Side-chain substitutions in a minibinder against a Rhodobacterales regulatory protein

The target is a regulatory protein from Rhodobacterales, and the sequence used here may represent a single domain of it.

Target sequence: MRLSFVAAALCLLPAFSWAEVRLIMAEERGCIYCARWNAEIADIYPKTPEGRTAPLLRYDIQRDVAPIELASRVVFTPTFVLVKDGMEIDRLEGYPGEDFFWGILGMMLNRADIPLKAEDDTR

Starting minibinder, 73 residues: GEEERERLRRELLRVIREFARLFKEYRRFRGGGEDEEEVEEELRLMFYAMYPNFRSLVEEEEALRVFREEVAR

The two are predicted to dock like this:
Amino acid sequence: MRLSFVAAALCLLPAFSWAEVRLIMAEERGCIYCARWNAEIADIYPKTPEGRTAPLLRYDIQRDVAPIELASRVVFTPTFVLVKDGMEIDRLEGYPGEDFFWGILGMMLNRADIPLKAEDDTR
Amino acid sequence: GEEERERLRRELLRVIREFARLFKEYRRFRGGGEDEEEVEEELRLMFYAMYPNFRSLVEEEEALRVFREEVAR
Repeated sequence: MRLSFVAAALCLLPAFSWAEVRLIMAEERGCIYCARWNAEIADIYPKTPEGRTAPLLRYDIQRDVAPIELASRVVFTPTFVLVKDGMEIDRLEGYPGEDFFWGILGMMLNRADIPLKAEDDTR
Repeated sequence: GEEERERLRRELLRVIREFARLFKEYRRFRGGGEDEEEVEEELRLMFYAMYPNFRSLVEEEEALRVFREEVAR
């Protein structure tokens, strides 16, 4: 005799992204410095405190609509836009190489008073 | 055309000034020294990382001058 349970998983909560922080990467096809960022940073980014704090959101400036209203148009790629609560609060226009990228991103987060997620608390 | 190129040149100059402001903030928070030679070398490293994307619009000497002027403010 089998007992049937109907489990309705209503997971349709708008999880409010209060204090949601994102890093938008505006990119385009054929962008040499986008390719350098992808080769040097992309694989490790989500594994870093910075990447966990500001998860990456990519858009292609030639193919996509920008995911938010930007403070100014993107002229050069890559452009990295720091977003808090759906609003642009800072940007880095260009990729200055590995060391400077991390240093500048850290500075931007710090002056916005965005604490880094101190450690990976999930496995 | 010529109007589009001039607009892009003005945008590049704006971007150079904004990056110079970021450079000042970055050095302040990193705790960088005031050694003129060290500052210049770091500026050149960042400039060459950024500038190759824009070389067709602004001469190198002009770009470096704009960087230095903004950093000195």

The site on the target runs from a loop bearing V75 and F76, across the strand residues L92 and E93 and the following loop from G94 to G97, to a largely hydrophobic helical face that includes F100, G103, I104 and M107. The target's Y33 and R111 also belong to the site, which the binder meets with two helices. All structures and effects described here come from a structure prediction model, not from measurement, and real binding may differ.

Each variant is built on, and compared with, the baseline: the best design so far.

1. Y26Q sends computed binding sharply down. In the binder's first helix, Y26 rests against the target's F100, G103 and I104, whereas the glutamine variant cannot be placed reliably on the target. A flexible, polar amide is probably a poor replacement for a broad ring on this nonpolar surface. Tyrosine stays.

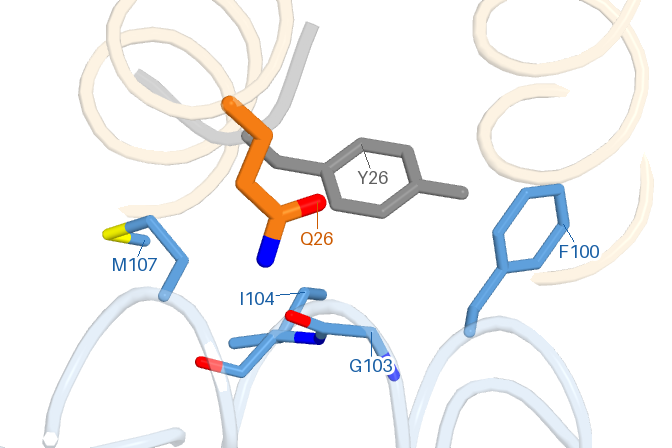
Y26Q overlaid on the earlier design's pose, with the old side chain in gray, the new one in orange, and target residues F100, G103, I104 and M107 in blue. Here and below, any dashes link polar atoms that lie close in one sampled model; only those that persist from model to model count as bonds in the text.

2. With E25D, one position earlier in the same helix, computed binding falls steeply. The binder's E25 lies against the target's M107, and with aspartate the prediction settles on no dependable arrangement. Since the charge is preserved, the shorter reach may matter in this baseline, though there are no new contacts to confirm it. The substitution is dropped.

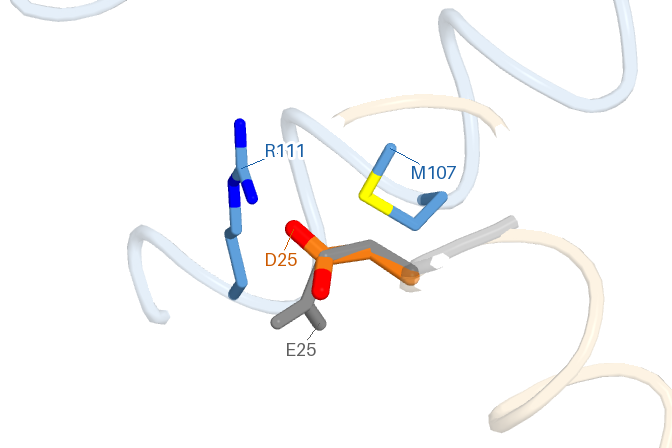
E25D overlaid on the earlier design's pose, with target residues M107 and R111.

3. M46F, in the second helix, leaves computed binding about the same. Methionine already touches the target's F100 and I104, and phenylalanine keeps both while also reaching P96. Either hydrophobic side chain seems adequate here, and the baseline keeps methionine.

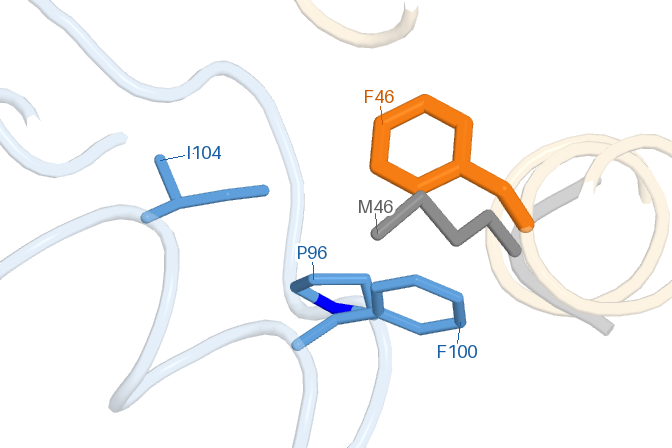
M46F beside the target's P96, F100 and I104.

4. L12A raises computed binding by a large margin. Leucine in the first helix presses on the target's F76, which alanine only grazes. The binder's E11 and L57 now meet that ring, while its E42 loses its packing against the target's F100. A plausible reading is that the smaller residue lets its neighbours settle around the target loop. This variant becomes the baseline.

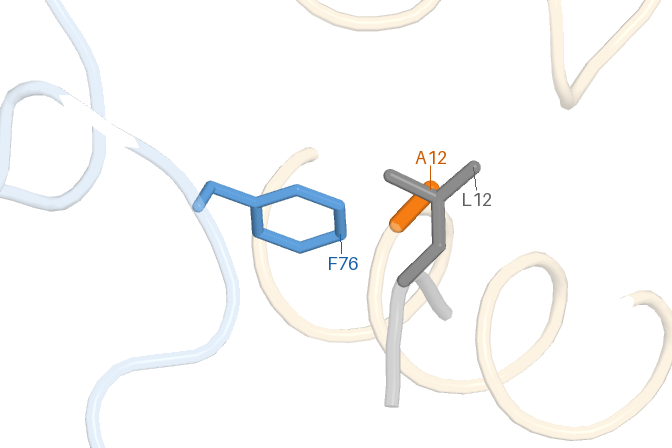
L12A next to the target's F76.

5. After L45M, computed binding is essentially unchanged. Both side chains extend from the second helix to the target's F100, so the more flexible methionine apparently offers nothing that leucine lacks. Leucine is retained.

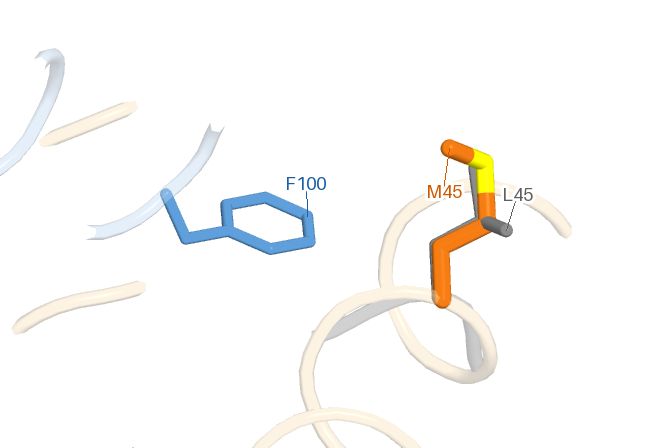
L45M and target residue F100.

6. M46F is tried again, now alongside A12, and computed binding goes up. In this baseline, methionine contacts only the target's F100, whereas phenylalanine spans F100 and I104. The ring may restore coverage that methionine still provided in variant 3, which would make its value depend on the surrounding interface. F46 is carried forward.

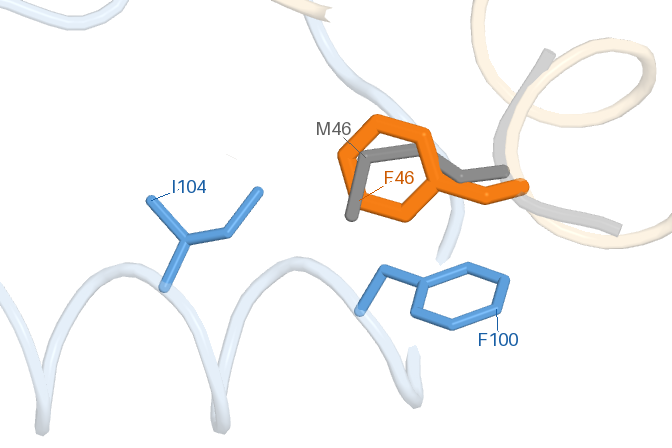
M46F with the target's F100 and I104.

7. L8R, F19Y, E42L and N53Q are made together, and computed binding rises. In the first helix, L8 only brushes the target's V75 and F76, while R8 forms a hydrogen bond to the V75 backbone. Y19 keeps the phenylalanine's contacts with the target's L92, E93 and P96, gives up G94, and adds a hydrogen bond to the E93 backbone. In the second helix, L42 lays a nonpolar side chain on the target's F100, which glutamate scarcely reaches. Q53, like the asparagine it replaces, touches the target's Y33 and G94 and hydrogen-bonds to the Y95 backbone. Elsewhere, the binder's A49 and P52 lose their packing against the target's P96 and Y33, respectively. The added hydrogen bonds and nonpolar contact could all help, but the gain cannot be assigned to any one substitution. All four enter the baseline.

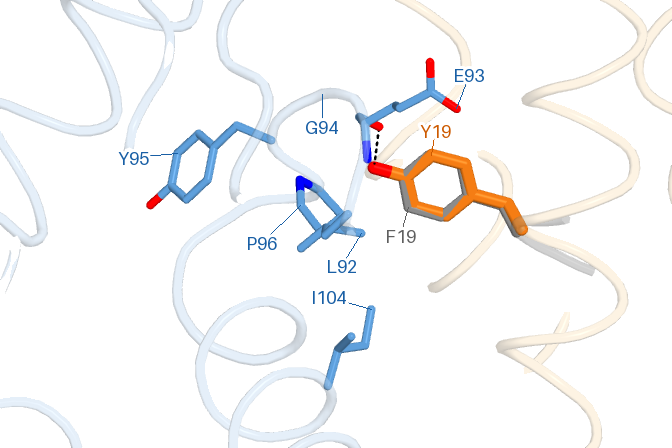
F19Y among target residues L92, E93, G94, Y95, P96 and I104.

8. When E25D is repeated on this baseline, computed binding holds roughly steady. Glutamate here lies against the target's M107 and R111 and forms a salt bridge with the arginine. Aspartate keeps the salt bridge and the M107 contact, losing only the packing against R111. The contrast with variant 2 suggests that an interface with better support elsewhere can absorb the shortening. E25 remains.

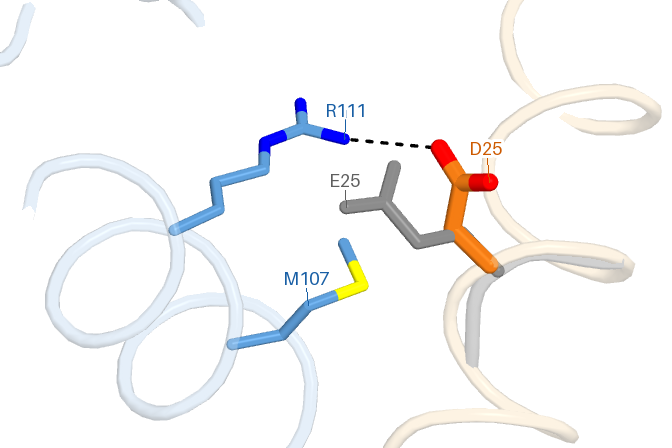
E25D near the target's M107 and R111.

9. A repeat of L45M moves computed binding neither up nor down appreciably. Once again, either residue touches the target's F100, suggesting that this position is not particular about the exact hydrophobic shape. The baseline is unchanged.

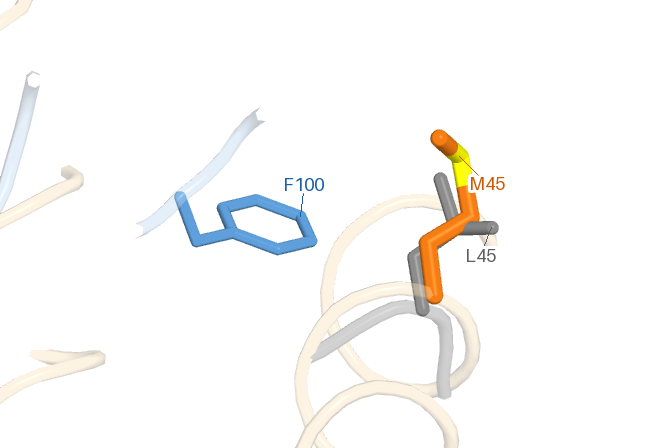
L45M beside the target's F100.

10. R8I makes little difference to computed binding. Isoleucine exchanges the hydrogen bond to the target's V75 backbone for nonpolar contact with F76, and the binder's E25 stops packing against the target's R111. The gains and losses may offset each other, or position 8 may simply contribute little. Arginine is kept.

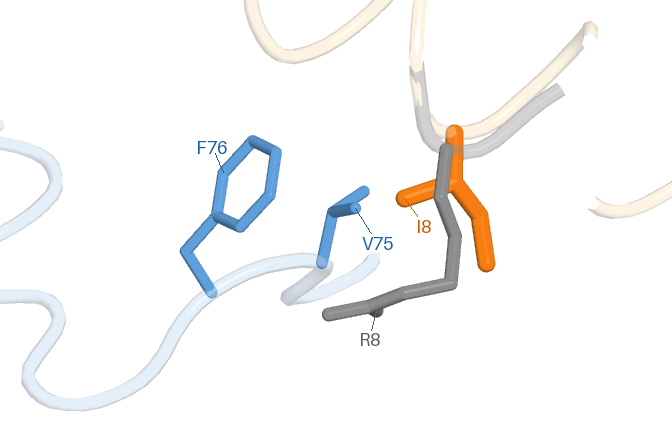
R8I with target residues V75 and F76.

11. With P52E in the second helix, computed binding stays about level. Proline and glutamate both only skim the target's Y33, which may explain why such different chemistry is tolerated. Packing between the binder's E25 and the target's R111 is again lost without evident cost. Proline stays.

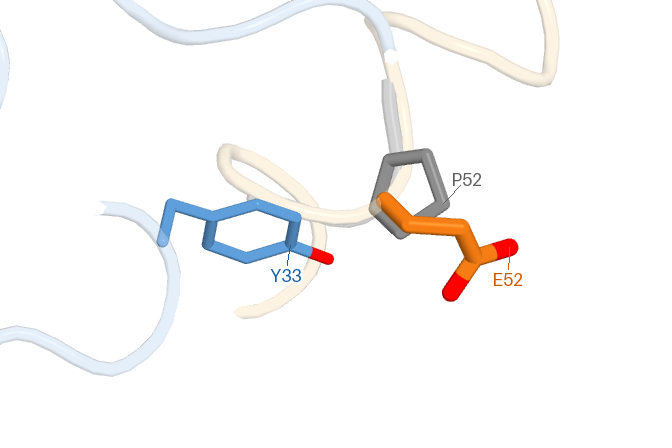
P52E near the target's Y33.

12. Y26W yields about the same computed binding as the baseline. Tryptophan covers the target's F100 and G103 as tyrosine does, although the binder's L42 loses contact with the target's F100. Together with variant 1, this suggests a preference for an aromatic ring, which can lie flat where the target's glycine leaves room. The larger ring is not adopted.

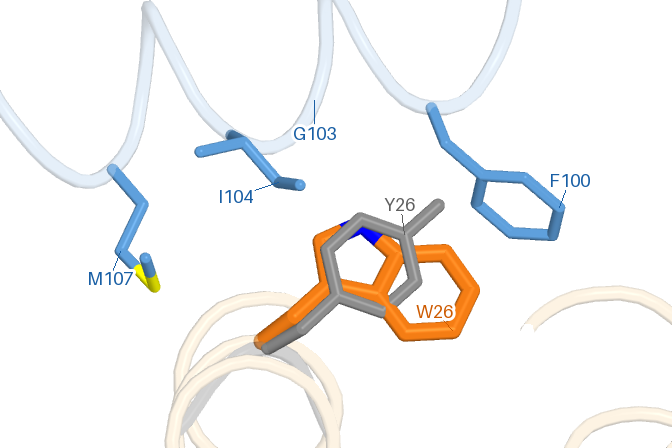
Y26W with the target's F100, G103, I104 and M107.

13. V15L brings computed binding down. Both residues reach from the first helix to the target's F76 and E93, but neighbouring contacts suffer. The binder's R8 loses its hydrogen bond to the target's V75, and its E11 and Y19 stop packing against the target's F76 and E93, respectively. The longer leucine probably crowds this part of the interface, as it may have done at position 12. Valine is retained.

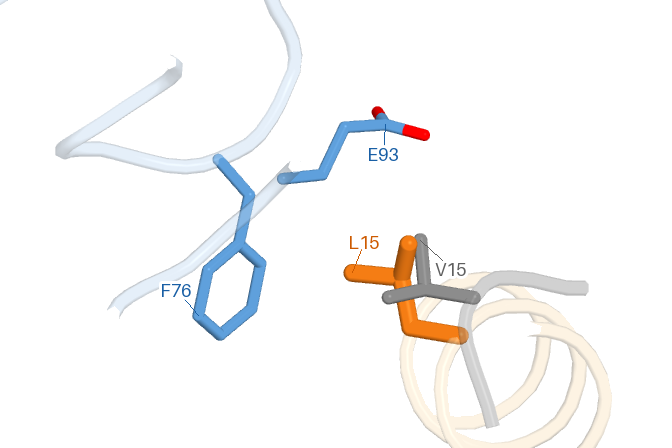
V15L beside target residues F76 and E93.

14. On reversing an earlier substitution with F46M, computed binding shows no clear change. Methionine keeps the target's F100 but loses I104, and the binder's E25 no longer packs against the target's R111. Meanwhile, the binder's A49 and Q53 gain packing against the target's P96 and Y95, respectively, which may compensate. Read with variants 3 and 6, this suggests that phenylalanine has an advantage only in some settings. The baseline keeps F46.

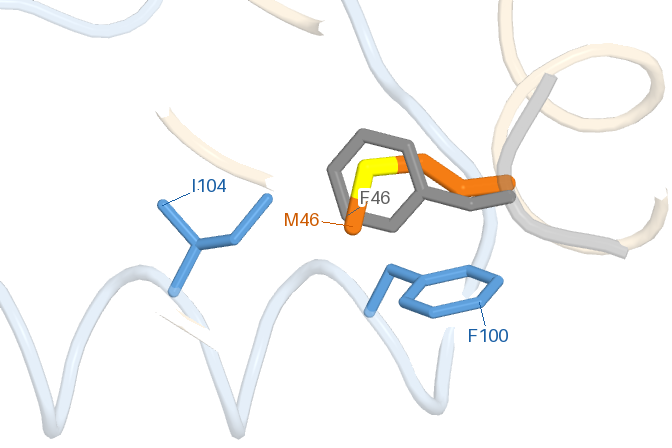
F46M next to the target's F100 and I104.

15. F54I, in the second helix, drives computed binding far down. Isoleucine still touches the target's F76, as phenylalanine does, while contact with the target's P96 passes from the binder's M50 to its A49. These contacts alone do not explain so large a drop. Ring-to-ring packing may be important, or the branched isoleucine may fit this helix poorly. Phenylalanine stays.

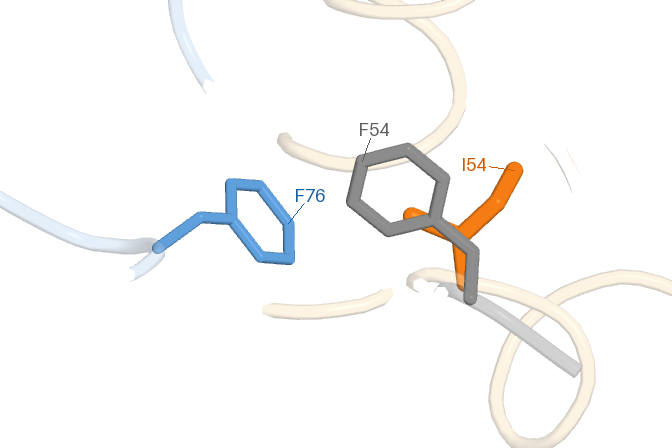
F54I and the target's F76.

16. R5E reverses a charge in the first helix, and computed binding remains about where it was. Neither residue makes a consistent contact with the target, which probably accounts for the tolerance. The binder's E18 comes near the similarly charged E93 of the target, with no apparent penalty. The substitution is not carried forward.

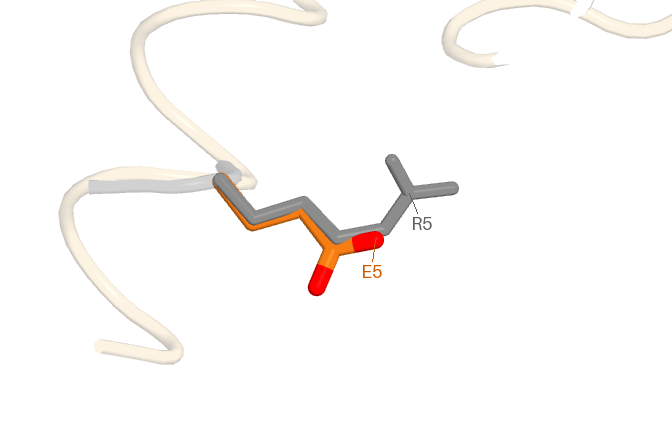
R5E, with no target residue near enough to be drawn.

The best design overall is variant 7, which carries L8R, L12A, F19Y, E42L, M46F and N53Q. Its computed binding is far above that of the starting design, and its interface is predicted with confidence.

Final sequence: GEEERERRRREALRVIREYARLFKEYRRFRGGGEDEEEVEELLRLFFYAMYPQFRSLVEEEEALRVFREEVAR

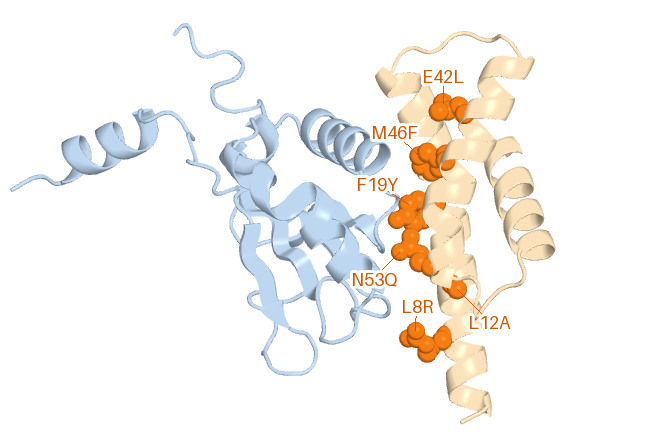
The whole final complex, with the target in pale blue, the binder in pale orange, and side chains that differ from the start as orange spheres.

Around the target's F76, the predictions favor small side chains on the binder's first helix, with alanine at 12 and valine at 15, together with phenylalanine at 54 on the second. On the target's helical face, they favor an aromatic residue at binder position 26, either tyrosine or tryptophan. Hydrophobic binder residues complete the cover of the target's F100: leucine at 42, leucine or methionine at 45, and phenylalanine at 46, where methionine sometimes does as well.

Between these patches, the binder's Y19 and Q53 make modelled hydrogen bonds to the target backbone, although their separate contributions are untested. The binder's R14 and E25 pair with the opposite charges of the target's E93 and R111, and glutamate is the safer length at 25. Binder positions 5, 8 and 52 tolerate the changes tried. The predictions argue against leucine at 12 or 15, glutamine in place of the ring at 26, and isoleucine in place of the ring at 54.